# Residue replacements in a nanobody designed against a family 25 carbohydrate binding module protein

The target is a carbohydrate binding module family 25 domain-containing protein.

Target sequence: MNKKQDTIILSPNTPVVGDKLKINYKGCLANTSDNSIYVHLGYTDNTTNWSDVSNLQMYRNSNNDFEAIIPVKDKQCLNFTFYDANGNWDNNYGNNYSFNVKVRPDW

Starting nanobody, numbered sequentially along the chain: EVQLVESGGGLVQTGGSLRLSCTASGSISNFKKIGWYRQVPGTQYELVAGIHSDGSTVYEDSVKGRFTISRDNAKNTLYLQMNSLKPEDTGMYYCAGLLIGVNYWSWGQGTQVTVSS

Computed backbone of the complex, before any changes:
Amino acid sequence: MNKKQDTIILSPNTPVVGDKLKINYKGCLANTSDNSIYVHLGYTDNTTNWSDVSNLQMYRNSNNDFEAIIPVKDKQCLNFTFYDANGNWDNNYGNNYSFNVKVRPDW
Amino acid sequence: EVQLVESGGGLVQTGGSLRLSCTASGSISNFKKIGWYRQVPGTQYELVAGIHSDGSTVYEDSVKGRFTISRDNAKNTLYLQMNSLKPEDTGMYYCAGLLIGVNYWSWGQGTQVTVSS
Repeated sequence: MNKKQDTIILSPNTPVVGDKLKINYKGCLANTSDNSIYVHLGYTDNTTNWSDVSNLQMYRNSNNDFEAIIPVKDKQCLNFTFYDANGNWDNNYGNNYSFNVKVRPDW
Repeated sequence: EVQLVESGGGLVQTGGSLRLSCTASGSISNFKKIGWYRQVPGTQYELVAGIHSDGSTVYEDSVKGRFTISRDNAKNTLYLQMNSLKPEDTGMYYCAGLLIGVNYWSWGQGTQVTVSS
């Protein structure tokens, strides 16, 4: 019902080309008391190959979630996976966390 | 964050009608602009119709005379009345709005409209 939404929260709720996007993560890796969580992100357009790959350290906020802020590129599909300093990954059981990128309305 | 939830999509024959609704979790009057977009997979998102805070409207040329956008501030709902539907109107329809003061767009999850011949 809401388990995928409980793991990742986006602000705004959808990535829009040219906007900044805040990502909150509270998945399985966030349950540790030690605080080195990283987001591995990239874009898939017409292929499964990731482009514009970045790795960003996330920071624990006042709600005990991990967050990062990214610029949204002019691409079609934004993908995330998460990892900790110990080499553990949360890749959503191999499916990744994927979001379609919306156009910025111009009217 | 204001949430937008679309409803009213479905399967309809050519020439039929549907009314889409988009309900806001906050006040719909807080949107500077709010409108309907559609996408067929493999194509760009297309503005269908929009309404400004002052009540003025815009329409895509292909839907003028067939579609009507309106809003009900008391119900926090945006509507799209779609008449004389054609197969080329098939697509996923999204409600999207620009909130006053925050300068970013909120999008709904979409409702599918399928028009069969």

All structures and outcomes described here are computed predictions of the binding interface, not measurements.

## V to A at position 58 and Y to F at position 104

In the starting design, binder V58 in CDR2 packs against target W107, and binder Y104 in CDR3 rests on target P12. If the binder undergoes both replacements, its complex with the target is predicted to form less readily. The mutant has no reliable pose from which to read contacts. A shortened side chain and a missing hydroxyl are both possible causes.

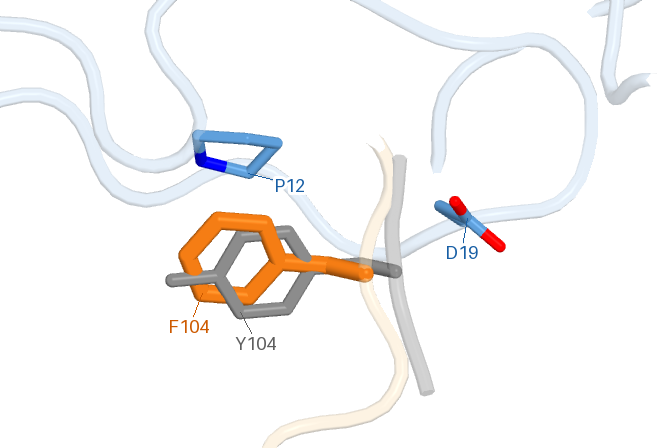
Y to F at binder position 104 near target P12 and D19, with the old side chain gray, the new one orange and target residues blue. Here and below, any dashes link polar atoms that lie close in one sampled model; some don't hold up in repeat predictions, and the text doesn't count them.

## V to F at position 58 and Y to W at position 104

The same binder residues, which touch target W107 and P12 respectively, now become larger. With these replacements in place, the binder is predicted to underperform the running best, still the starting design. Its placement on the target is uncertain. Crowding is conceivable, but smaller side chains also fare poorly, so bulk alone cannot explain both results.

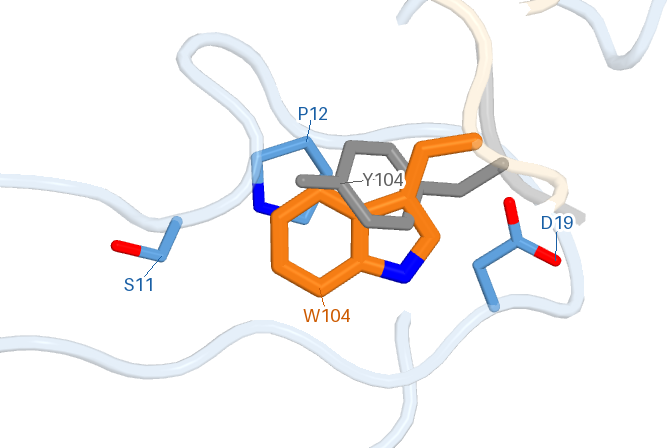
Y to W at binder position 104, with target S11, P12 and D19.

## W to L at position 105

Binder W105 in CDR3 lies against target P105 and W107. The leucine mutant shows a loss of predicted affinity and cannot be positioned with confidence. Leucine is hydrophobic but much smaller than tryptophan, which suggests that nonpolar character alone does not make up for the ring.

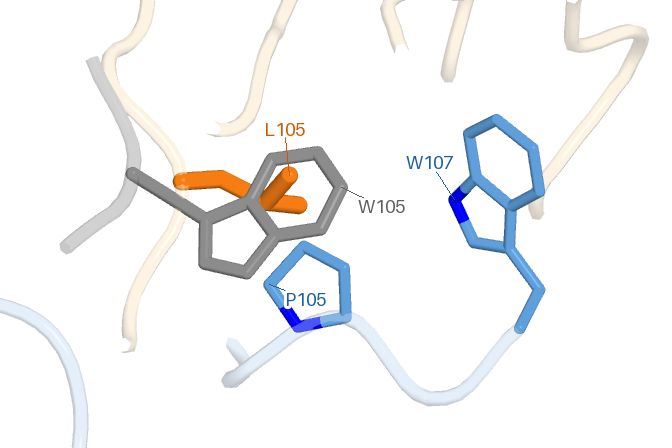
W to L at binder position 105, overlaid on the starting pose, with target P105 and W107.

## I to A at position 51 and V to K at position 58

In the binder's CDR2, I51 only grazes target W107, whereas V58 packs against it. What these replacements produce is weaker predicted binding, with no dependable pose. Alanine may leave a gap beneath the loop, and lysine puts a charge at a nonpolar contact, but their effects cannot be separated.

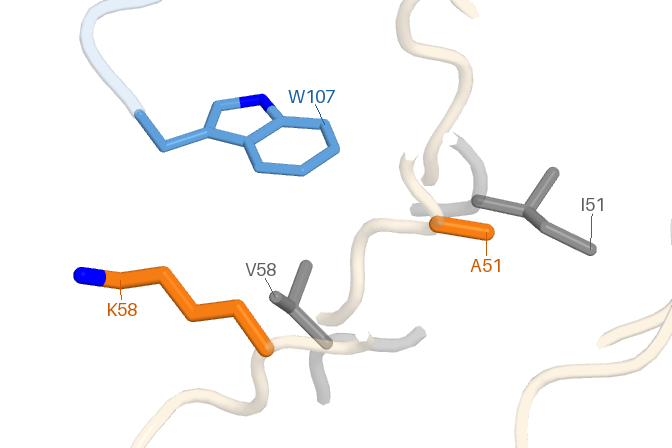
V to K at binder position 58 and I to A at position 51, with target W107.

## V to K at position 58 and W to Y at position 105

Binder V58 and W105 both contact target W107, and W105 also meets target P105. If lysine and tyrosine are engineered in, the target is expected to find the binder a looser partner. The new contacts are unresolved. Keeping an aromatic ring at position 105 appears insufficient, at least alongside lysine at 58.

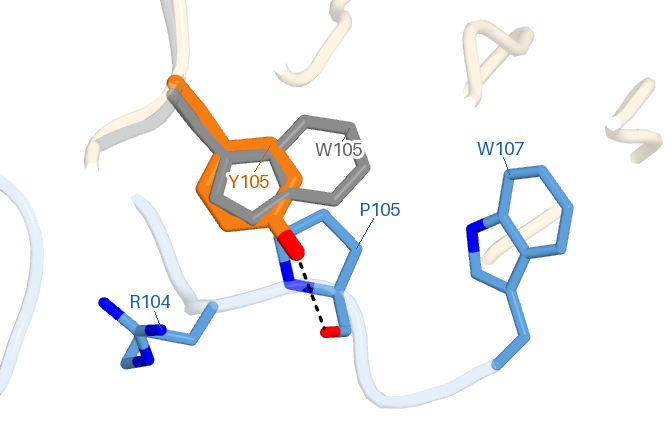
W to Y at binder position 105, with target R104, P105 and W107.

## H to F at position 52 and W to M at position 105

Binder H52 in CDR2 sits against target W107, while binder W105 spans target P105 and W107. After both replacements, the complex is predicted to form less readily. No trustworthy arrangement of the chains emerges. Either the loss of histidine's polar nitrogens or the exchange of a rigid ring for flexible methionine could contribute.

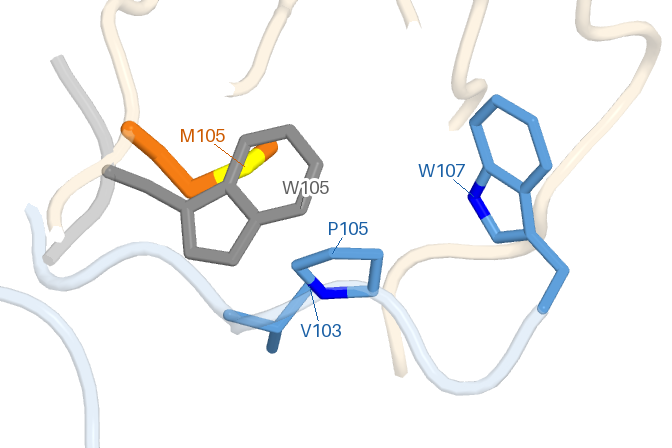
W to M at binder position 105, with target V103, P105 and W107.

## S to T at position 29 and W to L at position 105

Binder S29 in CDR1 makes no consistent target contact, whereas binder W105 touches target P105 and W107. With threonine and leucine in place, the binder is expected to underperform the running best. The pose is again uncertain. Leucine is unfavorable by itself, and an added methyl group at position 29 apparently does not compensate.

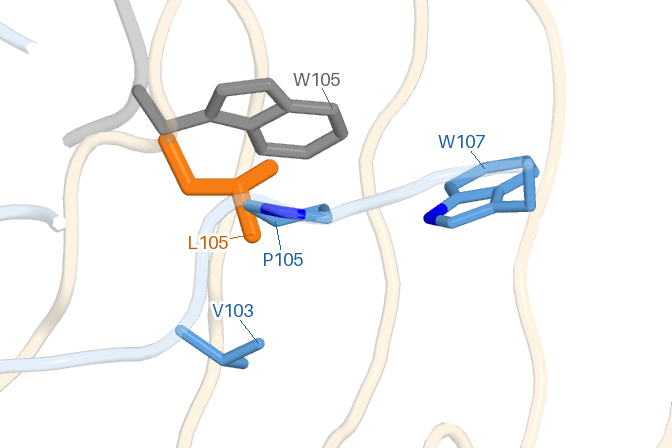
W to L at binder position 105, overlaid on the starting pose, with target V103, P105 and W107.

## W to K at position 105

This replacement puts a flexible, charged chain where the binder's tryptophan meets target P105 and W107. The mutant loses predicted affinity, and the starting design remains the running best. Without a reliable pose, one can only infer that lysine is a poor match for these largely nonpolar rings.

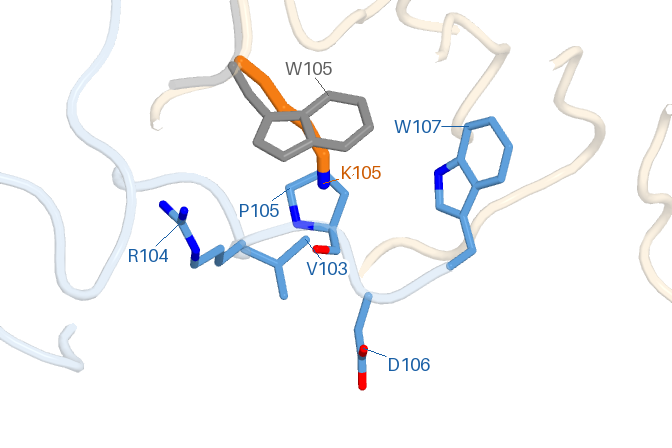
W to K at binder position 105, overlaid on the starting pose, with target V103 through W107.

## G to Y at position 50 and N to F at position 103

Binder G50 in CDR2 lightly brushes target W107, as binder N103 in CDR3 does target R104. What the two aromatic replacements produce is far weaker predicted binding. The mutant cannot be placed with any certainty. A large ring may not fit where glycine stands, and phenylalanine lacks asparagine's hydrogen-bonding amide.

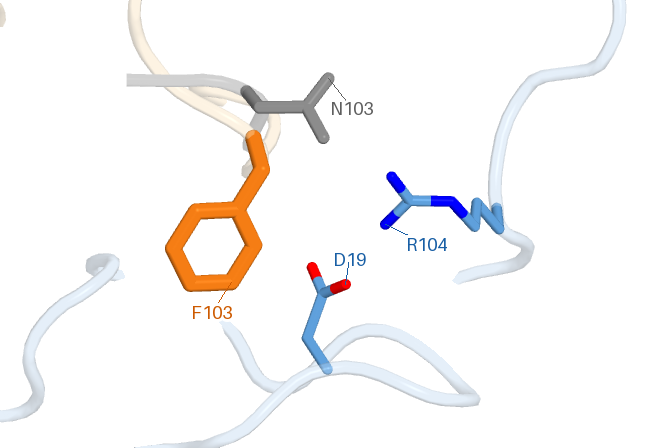
N to F at binder position 103, overlaid on the starting pose, with target D19 and R104.

## I to K at position 51 and W to I at position 105

Binder I51 makes marginal contact with target W107, and binder W105 covers target P105 and W107. If lysine and isoleucine are engineered in, the target is predicted to find the binder a tighter partner. This mutant becomes the running best, and both replacements are carried forward.

Binder K51 remains peripheral, while I105 packs against target V16, R104 and P105. In the binder's framework, Y37 gains packing with target W107, the binder's own W107 gains a hydrogen bond to the backbone of target V103, and E1 loses its bond to the backbone of target N13. Isoleucine branches closer to the backbone than leucine, a shape that may let the target segment settle differently against the framework. Neither replacement is tested alone, however, so the gain belongs to the pair.

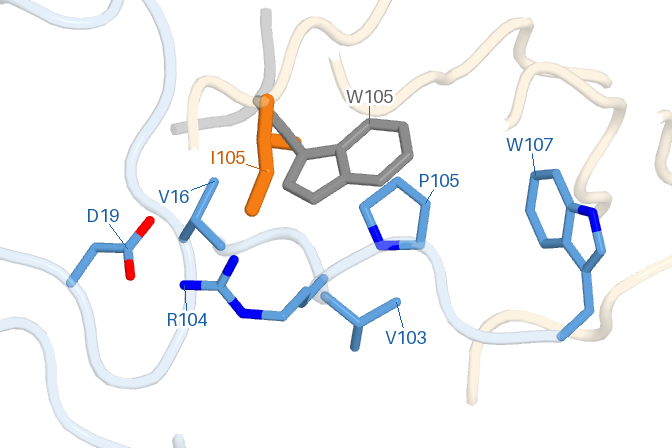
W to I at binder position 105, with target V16, D19, V103, R104, P105 and W107.

## H to K at position 52 and L to P at position 99

In the running best, binder H52 only skims target W107, and binder L99 in CDR3 has no persistent target contact. If the binder undergoes these replacements, its complex is predicted to form more readily. Both join the running best.

Binder K52 packs against target W107, while P99 still makes no steady contact. Binder E1 now lies against target P12 and N13 and recovers its hydrogen bond to the N13 backbone. Binder Y94 leaves target K102, and binder N103 loses a hydrogen bond to target R104. Lysine's long chain and positive charge can suit an aromatic face, and proline may stiffen CDR3. Either or both could account for the result.

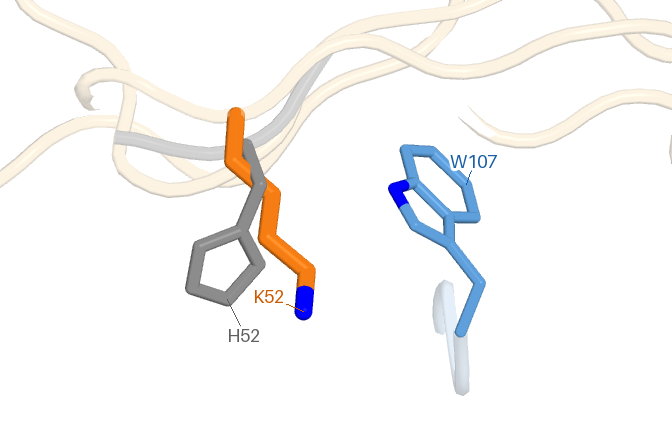
H to K at binder position 52, with target W107.

## K to M at position 51

Binder K51 scarcely reaches target W107. With methionine in place, the binder is predicted to roughly match the running best, so lysine is retained. Methionine makes the same glancing contact. The positive charge at this position therefore seems to matter little, at least between side chains of similar length.

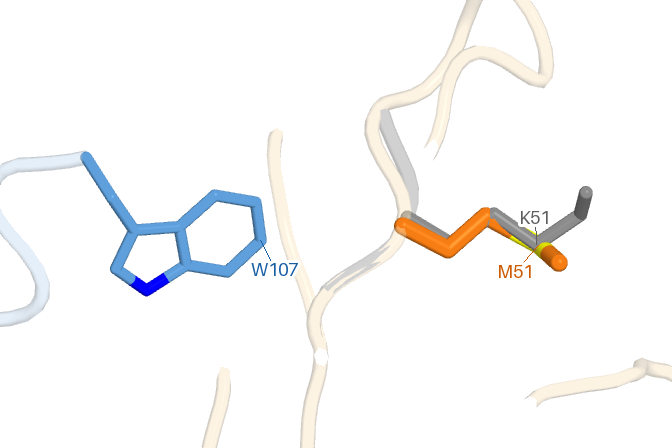
K to M at binder position 51, with target W107.

## L to A at position 98

Binder L98 in CDR3 makes only faint contact with target R104. The alanine mutant shows a gain in predicted affinity and becomes the running best.

A98 itself has no steady target contact, but the backbone of binder N103 now forms a hydrogen bond to target R104. Because this replacement is made alone, it can be credited with the gain. The effect is probably indirect: removing leucine's bulk may give the arginine room to approach the CDR3 backbone.

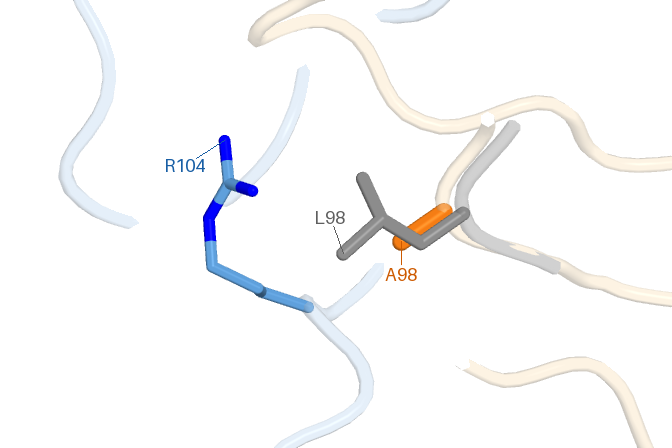
L to A at binder position 98, with target R104.

## Y to F at position 104

Binder Y104 rests on target P12, and this replacement removes only its hydroxyl. What it produces is far weaker predicted binding. F104 still packs against the proline, so the contacts do not explain the drop. The hydroxyl appears important, perhaps through a polar interaction or by supporting the shape of CDR3.

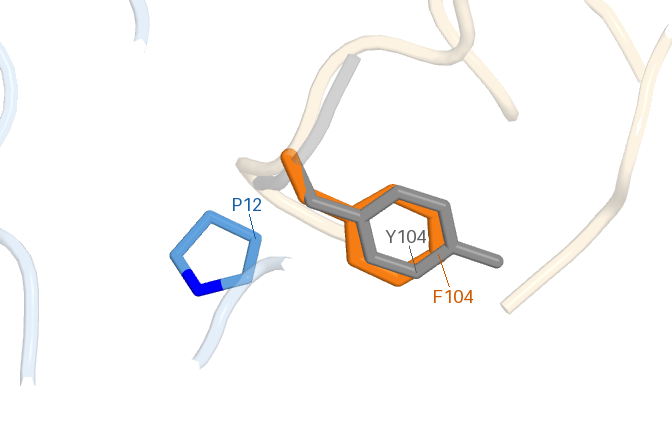
Y to F at binder position 104, with target P12.

## K to F at position 52 and Y to Q at position 104

Binder K52 lies against target W107, and binder Y104 against target P12. If both replacements are engineered in, the target is expected to find the binder a much looser partner.

Both new side chains keep those contacts. Binder K33 gains a hydrogen bond to the backbone of target P105, and binder Y94 returns to target K102, but hydrogen bonds from binder E1 to target N13 and from binder Y45 to target K102 disappear. These losses may contribute, as may the removal of lysine's charge or tyrosine's phenol ring.

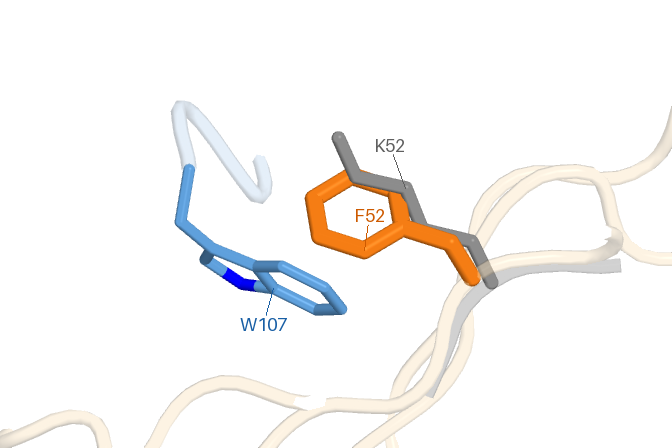
K to F at binder position 52, with target W107.

## K to Y at position 33 and I to Q at position 105

Binder K33 in CDR1 contacts target P105 and W107, while binder I105 sits among target V16, R104 and P105. After these replacements, the complex is predicted to form far less readily.

Y33 adds contact with target D106, and Q105 keeps isoleucine's neighbors. Binder Y37 shifts from target V103 to P105, and binder Y94 meets target K102. Hydrogen bonds from binder Y45 to target K102 and from the binder's N103 backbone to target R104 are lost. A polar amide may be costly in a largely nonpolar site, or the tyrosine may displace the target segment.

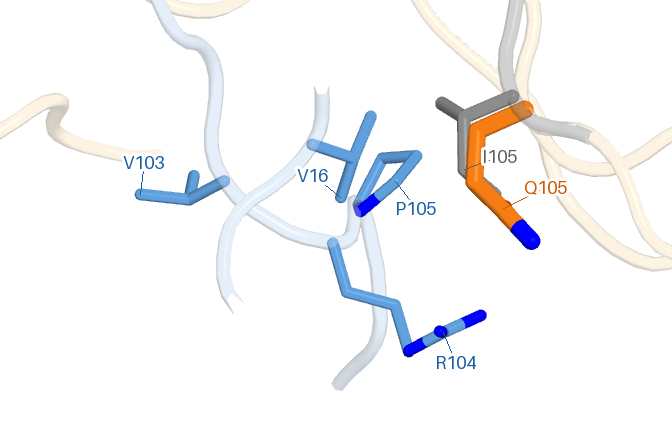
I to Q at binder position 105, with target V16, V103, R104 and P105.

## K to V at position 52 and V to Y at position 58

Binder K52 and V58 both pack against target W107. With valine and tyrosine in place, the binder is predicted to underperform the running best, and neither is kept.

Y58 maintains the packing, but V52 hardly reaches the tryptophan. Binder Y37 gains contact with target P105, while the backbone of binder N103 loses its bond to target R104. Valine is plausibly too short at position 52, although the larger ring at 58 may also disturb the fit.

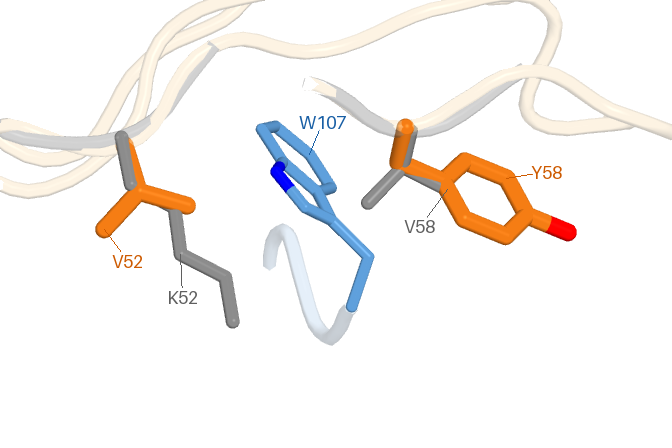
V to Y at binder position 58 and K to V at position 52, with target W107.

## The retained replacements at positions 51, 52, 98, 99 and 105

The best design overall carries I to K at position 51, H to K at position 52, L to A at position 98, L to P at position 99 and W to I at position 105. Its predicted binding is far better than that of the starting design, and its interface is modelled with moderate confidence.

Final sequence: EVQLVESGGGLVQTGGSLRLSCTASGSISNFKKIGWYRQVPGTQYELVAGKKSDGSTVYEDSVKGRFTISRDNAKNTLYLQMNSLKPEDTGMYYCAGAPIGVNYISWGQGTQVTVSS

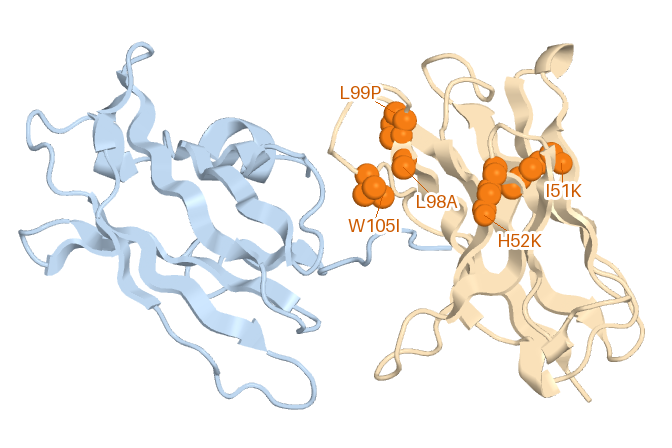
The whole final complex, with the target pale blue, the binder pale orange and side chains that differ from the start as orange spheres.

The predictions favor a binder that holds two loop regions of the target, P12 to V16 and K102 to W107. Binder I105 and the binder's framework W107 bridge them, the latter also bonding to the backbone of target V103. Isoleucine, introduced together with K51, is the favored residue at position 105. Mutants carrying leucine, methionine, tyrosine, lysine or glutamine there all lose predicted affinity, although only leucine and lysine are tested alone.

Around target W107, the favored surface combines the long lysines at binder positions 33 and 52 with aromatic Y37 and aliphatic L47 and V58. Target P12 is best served by tyrosine at binder position 104, hydroxyl included. Hydrogen bonds from binder E1, Y45 and the N103 backbone reach target N13, K102 and R104, respectively. Beside these contacts, the predictions favor a small residue at binder position 98, accept proline at 99 alongside K52, and tolerate lysine or methionine at 51.

The clearest change to avoid is removing the hydroxyl of binder Y104. On the less direct evidence of paired replacements, the predictions also disfavor replacing binder K33, K52 or V58, and placing large aromatic rings at positions 50 and 103.